# Nanobody substitutions against a bacterial HTH cro/C1-type domain-containing protein

Target, a bacterial HTH cro/C1-type domain-containing protein: MPEENQVEVSSGNVFADLGLSNPEERLLKAELVRKISEIITNLNLTQVQAAEILGIDQPKVSLLIRGRLSGFSTDRLMDYLNKLGSDVEITVKPKPENRKFAQIIVV

Starting nanobody, numbered sequentially along the chain: EVQLVESGGGVVQPGGSLRLSCAASGFTIGSYIMYWYRQAAGIERELIASIFRSGSTNYADSVKGRFTISRDNSENTMYLQMNSLRAEDTGLYYCVKPLERGGRYYGYRGVWGQGTLVTVSS

This is the structural model for those sequences.
């Protein structure tokens, strides 16, 4: 059977482009961590101080900030945002007609 | 019951100094992270200073070098020494004990005092 000709197109998700497992979950976690890291920087917190606020040890803060996210659930990451003084608002919208699949997007 | 009462606010000229106090009751102040927040009219609350259980401190860039957070565990009181005050420092100042649940602190969630007003005007 003939295969369809396909143009290689970036998915917009670096984890999918690298062939990693659970690429959409990985992207969501990375975006949440980016916001967590930005708040820690803006508050001028050391990793030890951030650890106290987050209720984890300093080595886990280091893993978090370096993007080693396999040990962190999305729930836990949103809880960290709360502990750092940020609300997490979740808005549910219909999928746009021009997109094949619904997504979870961090804005 | 946990209560926080701020005092020491007032009117001061630019370049002046004020010392705010936060008297705590119902808990031991040194056993928790404690915060100072401020809020100017029409602006979101700003975390400006933190004192950690170890005694280490952290400051927002807007106040670093001018404000000093401290505590006196024997008086169960936290302080904010404010020097070199500017018009932009005008606002309500709150001390905050964060909520602790399951051994974790919840940032701005917690017990807030009613606030003490600081006005910096020429």
């Amino acid at each position: 059977m003939p295969e369809e000709n396909q143009v290689e197109v970036s998915s917009g998700n670096v984890f999918a482009d690298l062939g990693l497992s659970n690429p959409e979950e990985r992207l969501l976690k990375a975006e949440l961590v980016r916001k967590i890291s930005e708040i820690i920087t803006n508050l001028n917190l050391t990793q030890v101080q951030a650890a106290e606020i987050l209720g984890i040890d300093q080595p886990k803060v280091s893993l978090l900030i370096r993007g080693r996210l396999s040990g962190f659930s999305t729930d836990r990451l949103m809880d960290y945002l709360n502990k750092l003084g940020s609300d997490v608002e979740i808005t549910v919208k219909p999928k746009p007609e021009n997109r094949k699949f619904a997504q979870i997007i961090v804005v | 019951e946990v209560q926080l009462v701020e005092s020491g606010g007032g009117v001061v000229q630019p370049g002046g100094s004020l010392r705010l106090s936060c008297a705590a009751s119902g808990f031991t102040i040194g056993s928790y992270i404690m915060y100072w927040y401020r809020q100017a009219a029409g602006i979101e609350r700003e975390l400006i200073a933190s004192i950690f259980r170890s005694g280490s401190t952290n400051y927002a860039d807007s106040v670093k070098g001018r404000f000093t957070i401290s505590r006196d565990n024997s008086e169960n009181t936290m302080y904010l020494q404010m020097n070199s005050l500017r018009a932009e420092d005008t606002g309500l100042y709150y001390c905050v004990k964060p909520l602790e649940r399951g051994g974790r602190y919840y940032g701005y969630r917690g017990v807030w005092g009613q606030g003490t007003l600081v006005t910096v005007s020429s």

All structures and binding outcomes here were computed, and none was measured experimentally.

## CDR1 and CDR3

The first candidate combined Tyr35Phe in CDR1 with Arg109Tyr in CDR3 and was predicted to be harmful relative to the starting nanobody, which remained the reference, or best design so far. Binder Tyr35 had only grazed target Ile53, and binder Arg109 had no consistent partner. The candidate could not be placed reliably on the target, so its contacts offered no explanation, and neither substitution could be singled out.

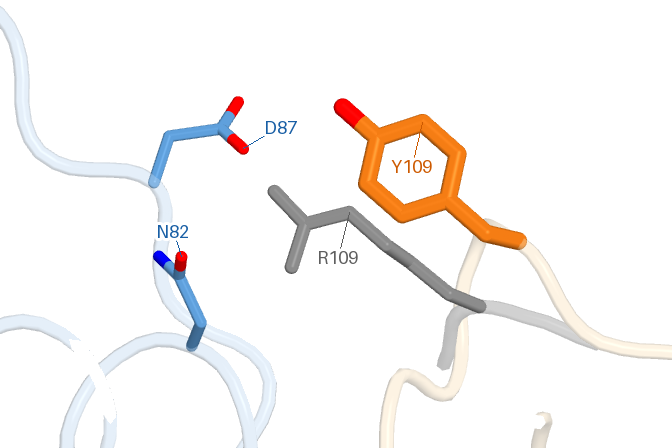
Arg109Tyr overlaid on the earlier pose, with the old side chain gray, the new one orange, and target Asn82 and Asp87 blue. Dashes in these pictures mark polar contacts in a single prediction; only those that persist from model to model count as bonds in the text.

Pro98Arg and Glu100Ser, both in CDR3, were together predicted to be harmless, with no real gain. Neither original residue had held a steady contact. The new arginine packed against target Ile53 and hydrogen-bonded to its backbone, while the serine stayed unengaged. Elsewhere, packing was lost between binder Asn58 and target Leu45, and between binder Tyr106 and target Lys83. Gains and losses may have cancelled, and the pair was not kept.

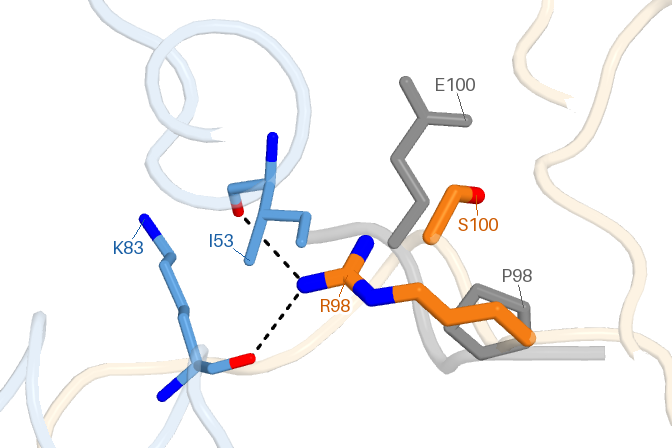
Pro98Arg and Glu100Ser, shown with target Ile53 and Lys83.

Another CDR3 pair, Arg104Thr and Tyr106Gln, left the prediction essentially unchanged. Binder Arg104 had formed a salt bridge with target Asp79 while lying against the similarly charged target Lys83. Threonine gave up both the attraction and the repulsion, perhaps an even trade. The glutamine kept the tyrosine's packing against target Lys83 and also reached target Asn82, while binder Tyr105 gained contact with target Ile53. The reference stood.

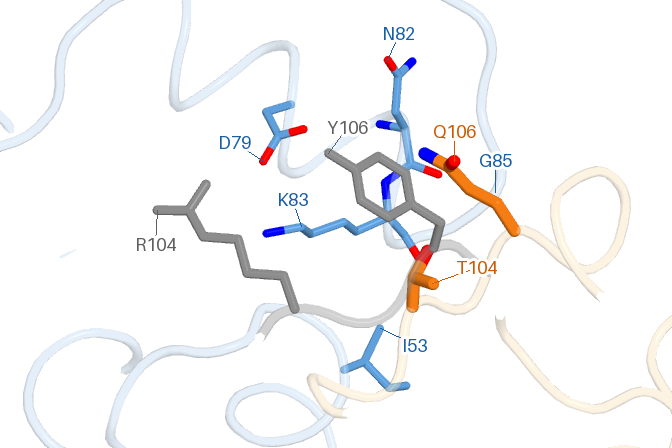
Arg104Thr and Tyr106Gln near target Ile53, Asp79, Asn82 and Lys83, with the old binder overlaid on the new pose.

Tyr105Arg, also in CDR3, was predicted to be harmless and was not carried forward. The tyrosine had rested against target Glu52, whereas the arginine only brushed target Asp79 and Asn82. That aromatic contact therefore appeared dispensable.

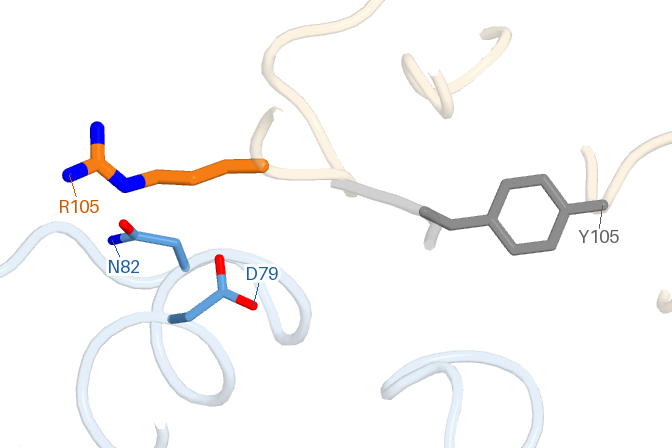
Tyr105Arg near target Asp79 and Asn82, with the old binder overlaid on the new pose.

On its own, Tyr35Phe was predicted to be harmful. It removed only a hydroxyl from a CDR1 side chain at the edge of target Ile53, yet no dependable binding arrangement emerged. The slight original contact did not explain this. The candidate was dropped, but it showed that this substitution could have accounted for the first candidate's setback without Arg109Tyr.

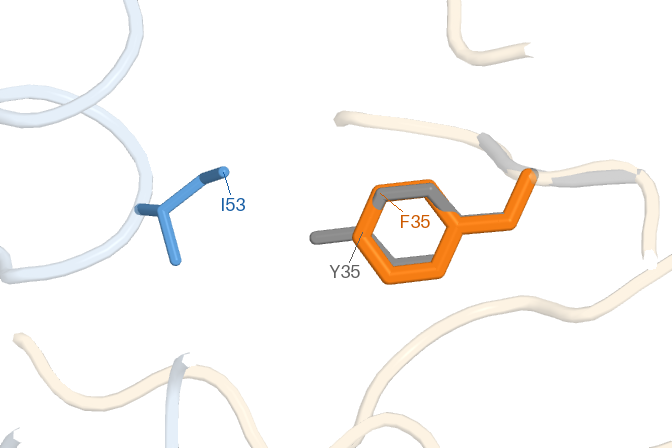
Tyr35Phe overlaid on the earlier pose beside target Ile53.

## CDR2 and the neighbouring loops

Pairing Tyr35Phe with Asn58Ala in CDR2 was predicted to be helpful, and this candidate became the reference. Binder Phe35 now packed against target Ile53, a natural match of nonpolar surfaces. Binder Asn58 had hydrogen-bonded to target Gln49 and the backbone of target Asn44, and had lain against target Leu45; alanine only skimmed that patch.

Contacts changed around them. Binder Phe52 reached target Leu45, binder Tyr37 met target Gly85, and binder Asp61 formed a backbone-to-backbone hydrogen bond with target Asn42. Binder Arg53 kept only its salt bridge to target Glu52, and binder Tyr106 left target Lys83. Since Tyr35Phe alone had been unfavorable, Asn58Ala made the difference in that background, possibly by letting the surrounding surface settle closer. Alanine was never tested alongside the original Tyr35.

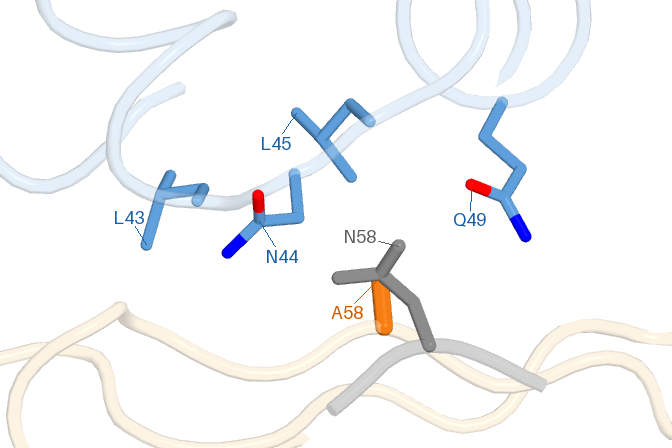
Asn58Ala, shown with target Leu43, Asn44, Leu45 and Gln49.

Against this new reference, Arg53Lys in CDR2 with Gly103Trp in CDR3 was predicted to be harmful and was discarded. The arginine's salt bridge to target Glu52 disappeared, as did the glycine's faint contact with target Gly55. Neither replacement found a lasting partner, and the nanobody shifted on the target. Glycine permits backbone shapes that tryptophan disfavors, which might have mattered, but this pair could not separate the two effects.

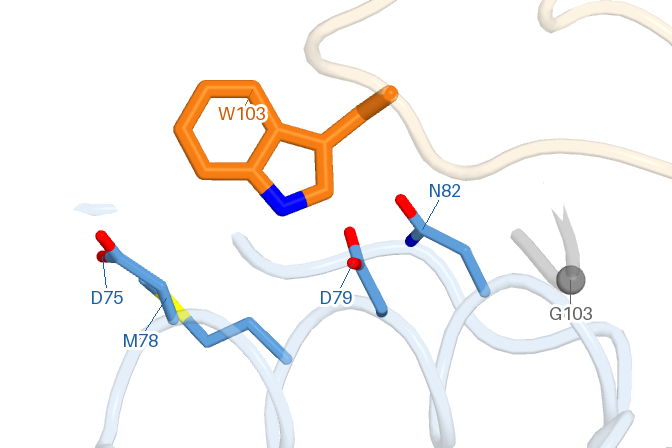
Gly103Trp near target Asp75, Met78, Asp79 and Asn82, with the old binder overlaid on the new pose.

Ala58Tyr was predicted to be severely harmful, so alanine stayed. The small CDR2 side chain had sat lightly against target Leu43, Asn44, Leu45 and Gln49, and with tyrosine the complex could no longer be modelled with confidence. A large ring probably had too little room there.

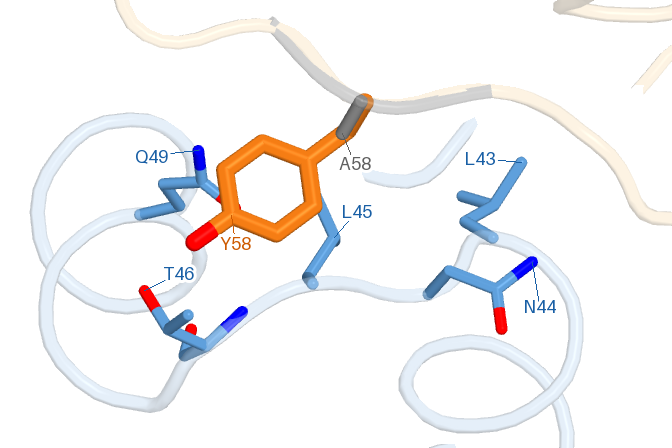
Ala58Tyr overlaid on the earlier pose beside target Leu43, Asn44, Leu45, Thr46 and Gln49.

Taken alone, Arg53Lys was predicted to be harmless, and the reference was unchanged. Lysine kept the positive charge but made only a glancing contact with target Glu52 in place of the salt bridge. The bridge thus seemed to contribute little, which pointed to Gly103Trp, alone or in combination, as the source of the earlier pair's loss.

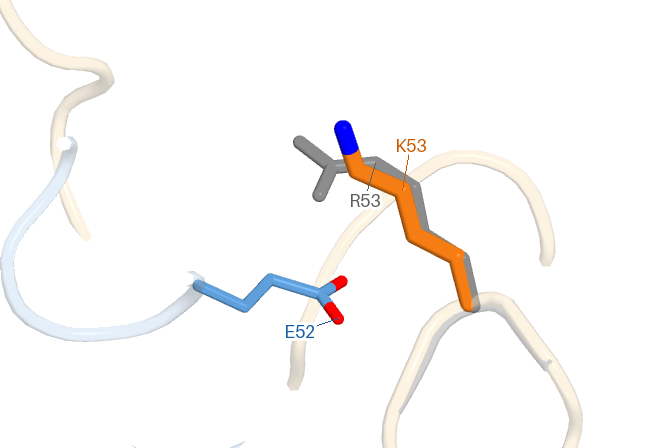
Arg53Lys, shown with target Glu52.

The prediction for Ile33Lys in CDR1 with Thr57Gln in CDR2 was strongly harmful, and both were rejected. Binder Ile33 had packed against target Glu52 and Ile53, while binder Thr57 had hydrogen-bonded through its backbone to target Gln49. No credible placement remained afterwards. Glutamine could in principle keep a backbone bond, so a charge forced against the target's nonpolar Ile53 was a plausible cause, though neither substitution was tested separately.

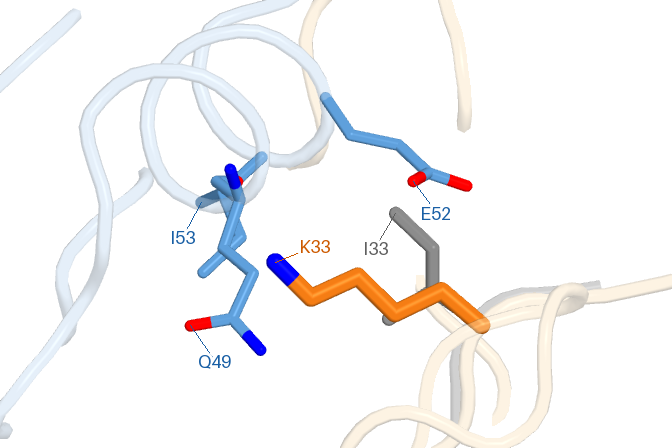
Ile33Lys overlaid on the earlier pose beside target Gln49, Glu52 and Ile53.

Ala58Asn in CDR2 with Glu100Thr in CDR3 was predicted to be very harmful and was set aside. The alanine had lightly touched the patch around target Leu45, the glutamate had no stable partner, and the candidate's position on the target became uncertain. It restored the binder's combination of Phe35 and Asn58, which had fared poorly twice before. That fitted a need for a small residue at position 58 alongside Phe35, although an effect of Glu100Thr could not be excluded.

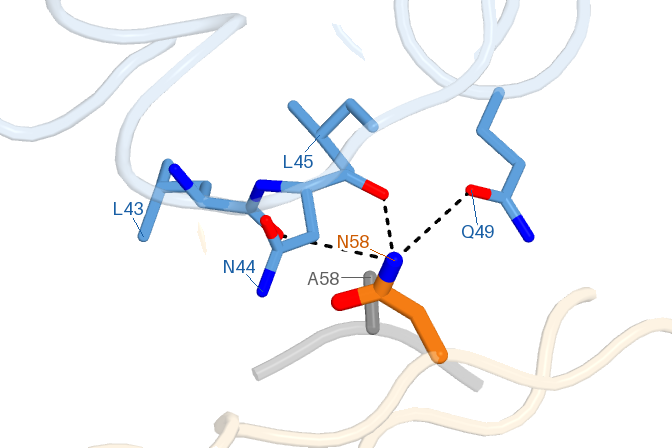
Ala58Asn, shown with target Leu43, Asn44, Leu45 and Gln49.

## The loops facing the target helices at Ile53 and Asp79

Arg104Trp in CDR3 was predicted to be harmful and was not kept. In this reference, the arginine sat near the positive charge of target Arg76. Tryptophan removed that pairing, packed against target Met78 and hydrogen-bonded to the backbone of target Asp75, while binder Arg53 regained packing with target Glu52. These apparently favorable contacts did not explain the outcome.

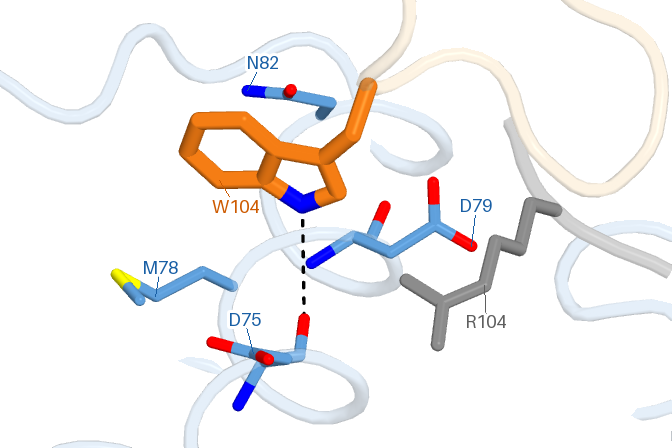
Arg104Trp near target Asp75, Met78, Asp79 and Asn82, with the old binder overlaid on the new pose.

Near the start of CDR3, Pro98Tyr was predicted to be helpful and entered the reference. Proline had made no persistent contact, whereas tyrosine packed against target Ile53 and hydrogen-bonded to its backbone. A ring tipped with a hydroxyl suits a nonpolar side chain beside an accessible backbone group. Arginine had made the same kinds of contact here without a gain, so the uncharged ring may have fitted better, although that earlier candidate had a different background and a second substitution.

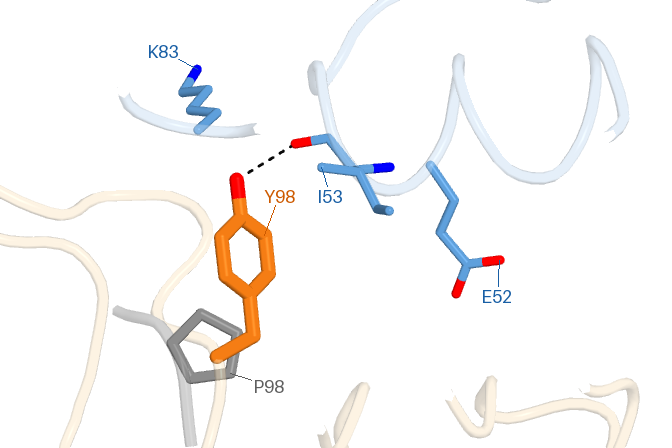
Pro98Tyr, shown with target Glu52, Ile53 and Lys83.

Arg53Lys, retested with binder Tyr98 in place, came out neutral in the prediction and was not adopted. The CDR2 salt bridge to target Glu52 again faded to a marginal contact, and binder Asp61 stopped packing against target Asn42. Neither interaction appeared essential.

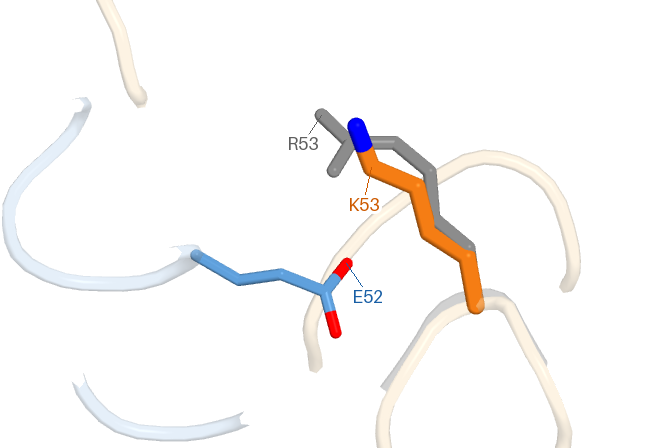
Arg53Lys beside target Glu52.

The CDR3 substitutions Leu99Asp and Arg109Tyr were jointly predicted to be helpful, and both were carried forward. Binder position 99 had no steady contact before or after. Binder Arg109 had lain against target Asn82; the tyrosine instead hydrogen-bonded to target Asp79 and packed against target Asp79 and Lys83. Its hydroxyl suits a carboxylate, and its ring can lie along a lysine's hydrocarbon stem.

Binder Glu100 also gained packing with target Gly55 and a backbone hydrogen bond to target Lys83, while Glu44 in the binder's framework came near the similarly charged target Asp87. The tyrosine offered the more visible explanation, but the aspartate might have reshaped the loop, so the credit belonged to the pair.

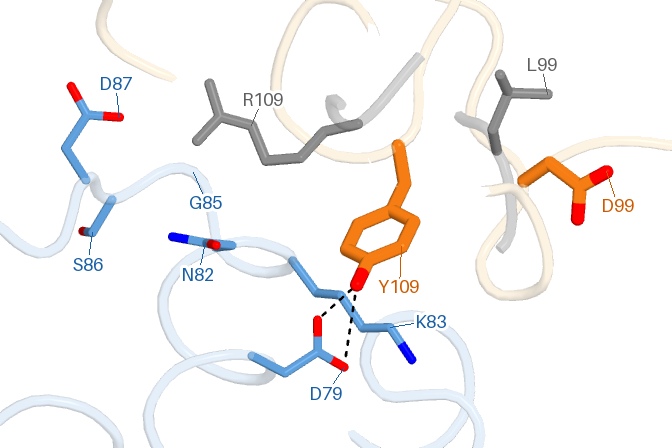
Arg109Tyr and Leu99Asp, shown with target Asp79, Asn82, Lys83 and Asp87.

For Phe52Ala in CDR2, the predicted effect was highly harmful, and phenylalanine was retained. Its ring had spanned target Leu45, Gln49, Glu52 and Ile53. With only a methyl group left, the nanobody had no convincing position on the target, suggesting that this broad packing anchored the interface.

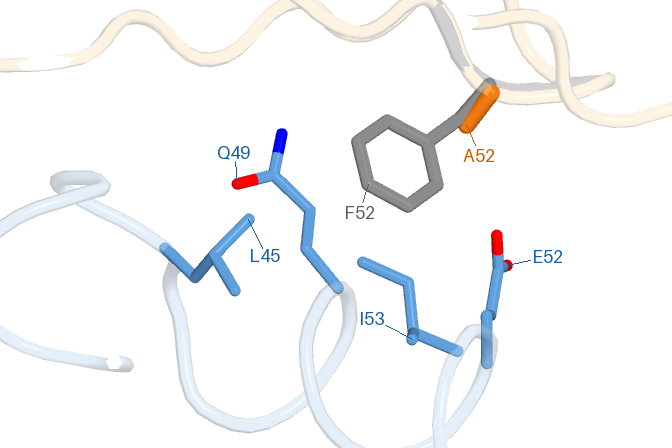
Phe52Ala overlaid on the earlier pose beside target Leu45, Gln49, Glu52 and Ile53.

## The middle of CDR3

Glu100Pro was predicted to be harmless but did not displace the reference. Proline preserved the packing against target Gly55 and lost the backbone hydrogen bond to target Lys83. Either that bond mattered little, or a stiffer loop compensated for it.

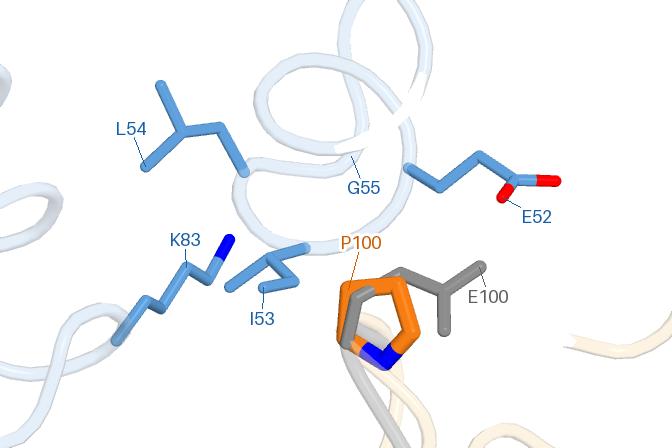
Glu100Pro, shown with target Ile53, Leu54, Gly55 and Lys83.

Arg104Thr made no appreciable difference to the prediction and was left out. In this reference the arginine packed against target Asp79 and formed a salt bridge with it, while threonine made no lasting contact. As in the earlier pair containing this substitution, the bridge seemed expendable, perhaps because water competes well for exposed charges.

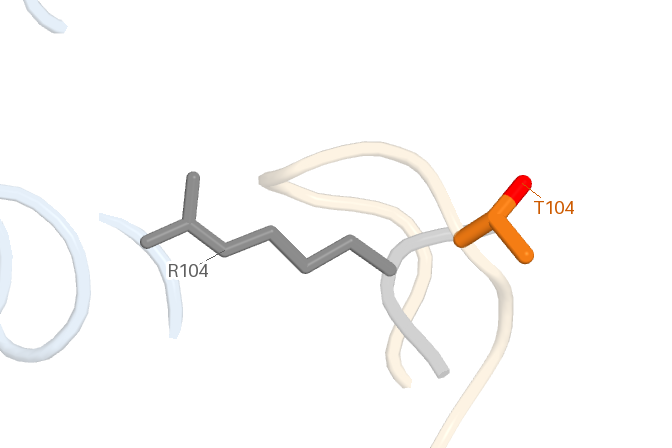
Arg104Thr with the old binder overlaid on the new pose and no target residue near enough to draw.

## The whole interface

The best design carried Tyr35Phe, Asn58Ala, Pro98Tyr, Leu99Asp and Arg109Tyr. It was predicted to be far better than the starting nanobody, although confidence in its modelled interface was only moderate.

Final nanobody: EVQLVESGGGVVQPGGSLRLSCAASGFTIGSYIMFWYRQAAGIERELIASIFRSGSTAYADSVKGRFTISRDNSENTMYLQMNSLRAEDTGLYYCVKYDERGGRYYGYYGVWGQGTLVTVSS

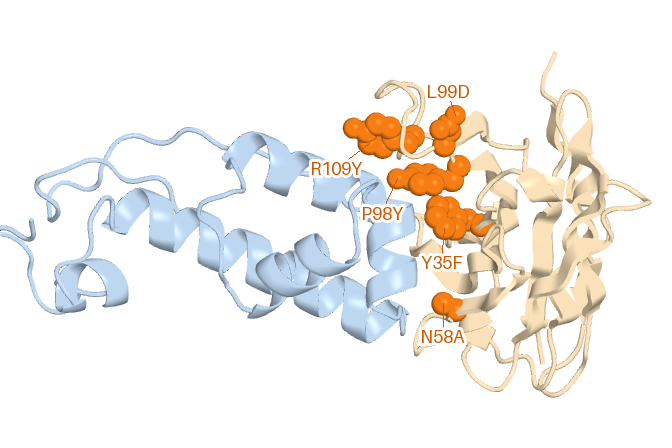
The final complex, with the target pale blue, the binder pale orange and the side chains that differ from the start as orange spheres.

The predictions favored nonpolar and aromatic packing around target Ile53, supplied by binder Ile33, Phe35, Phe52 and Tyr98. Single substitutions gave the clearest support to the ring at position 52 and to tyrosine at 98, which also bonded to the target backbone. Phe35 was favored only alongside a small alanine at binder position 58. Nearby, binder Ser56 and the Thr57 backbone hydrogen-bonded to target Gln49, binder Asp61 and the Tyr59 backbone engaged target Asn44, and binder Leu47 covered target Leu43, though these contacts were not tested individually. Toward target Asp79 and Lys83, the predictions favored binder Tyr109, introduced together with Asp99.

The salt bridges from binder positions 53 and 104 appeared optional, and position 100 tolerated proline. The computed outcomes argued against stripping the ring from position 52, enlarging position 58 in the presence of Phe35, or placing tryptophan at 104. Less directly, they also disfavored tryptophan at 103, and lysine at 33 combined with glutamine at 57. Overall, they favored close packing around target Ile53, with little bulk at binder position 58, over simply adding contacts.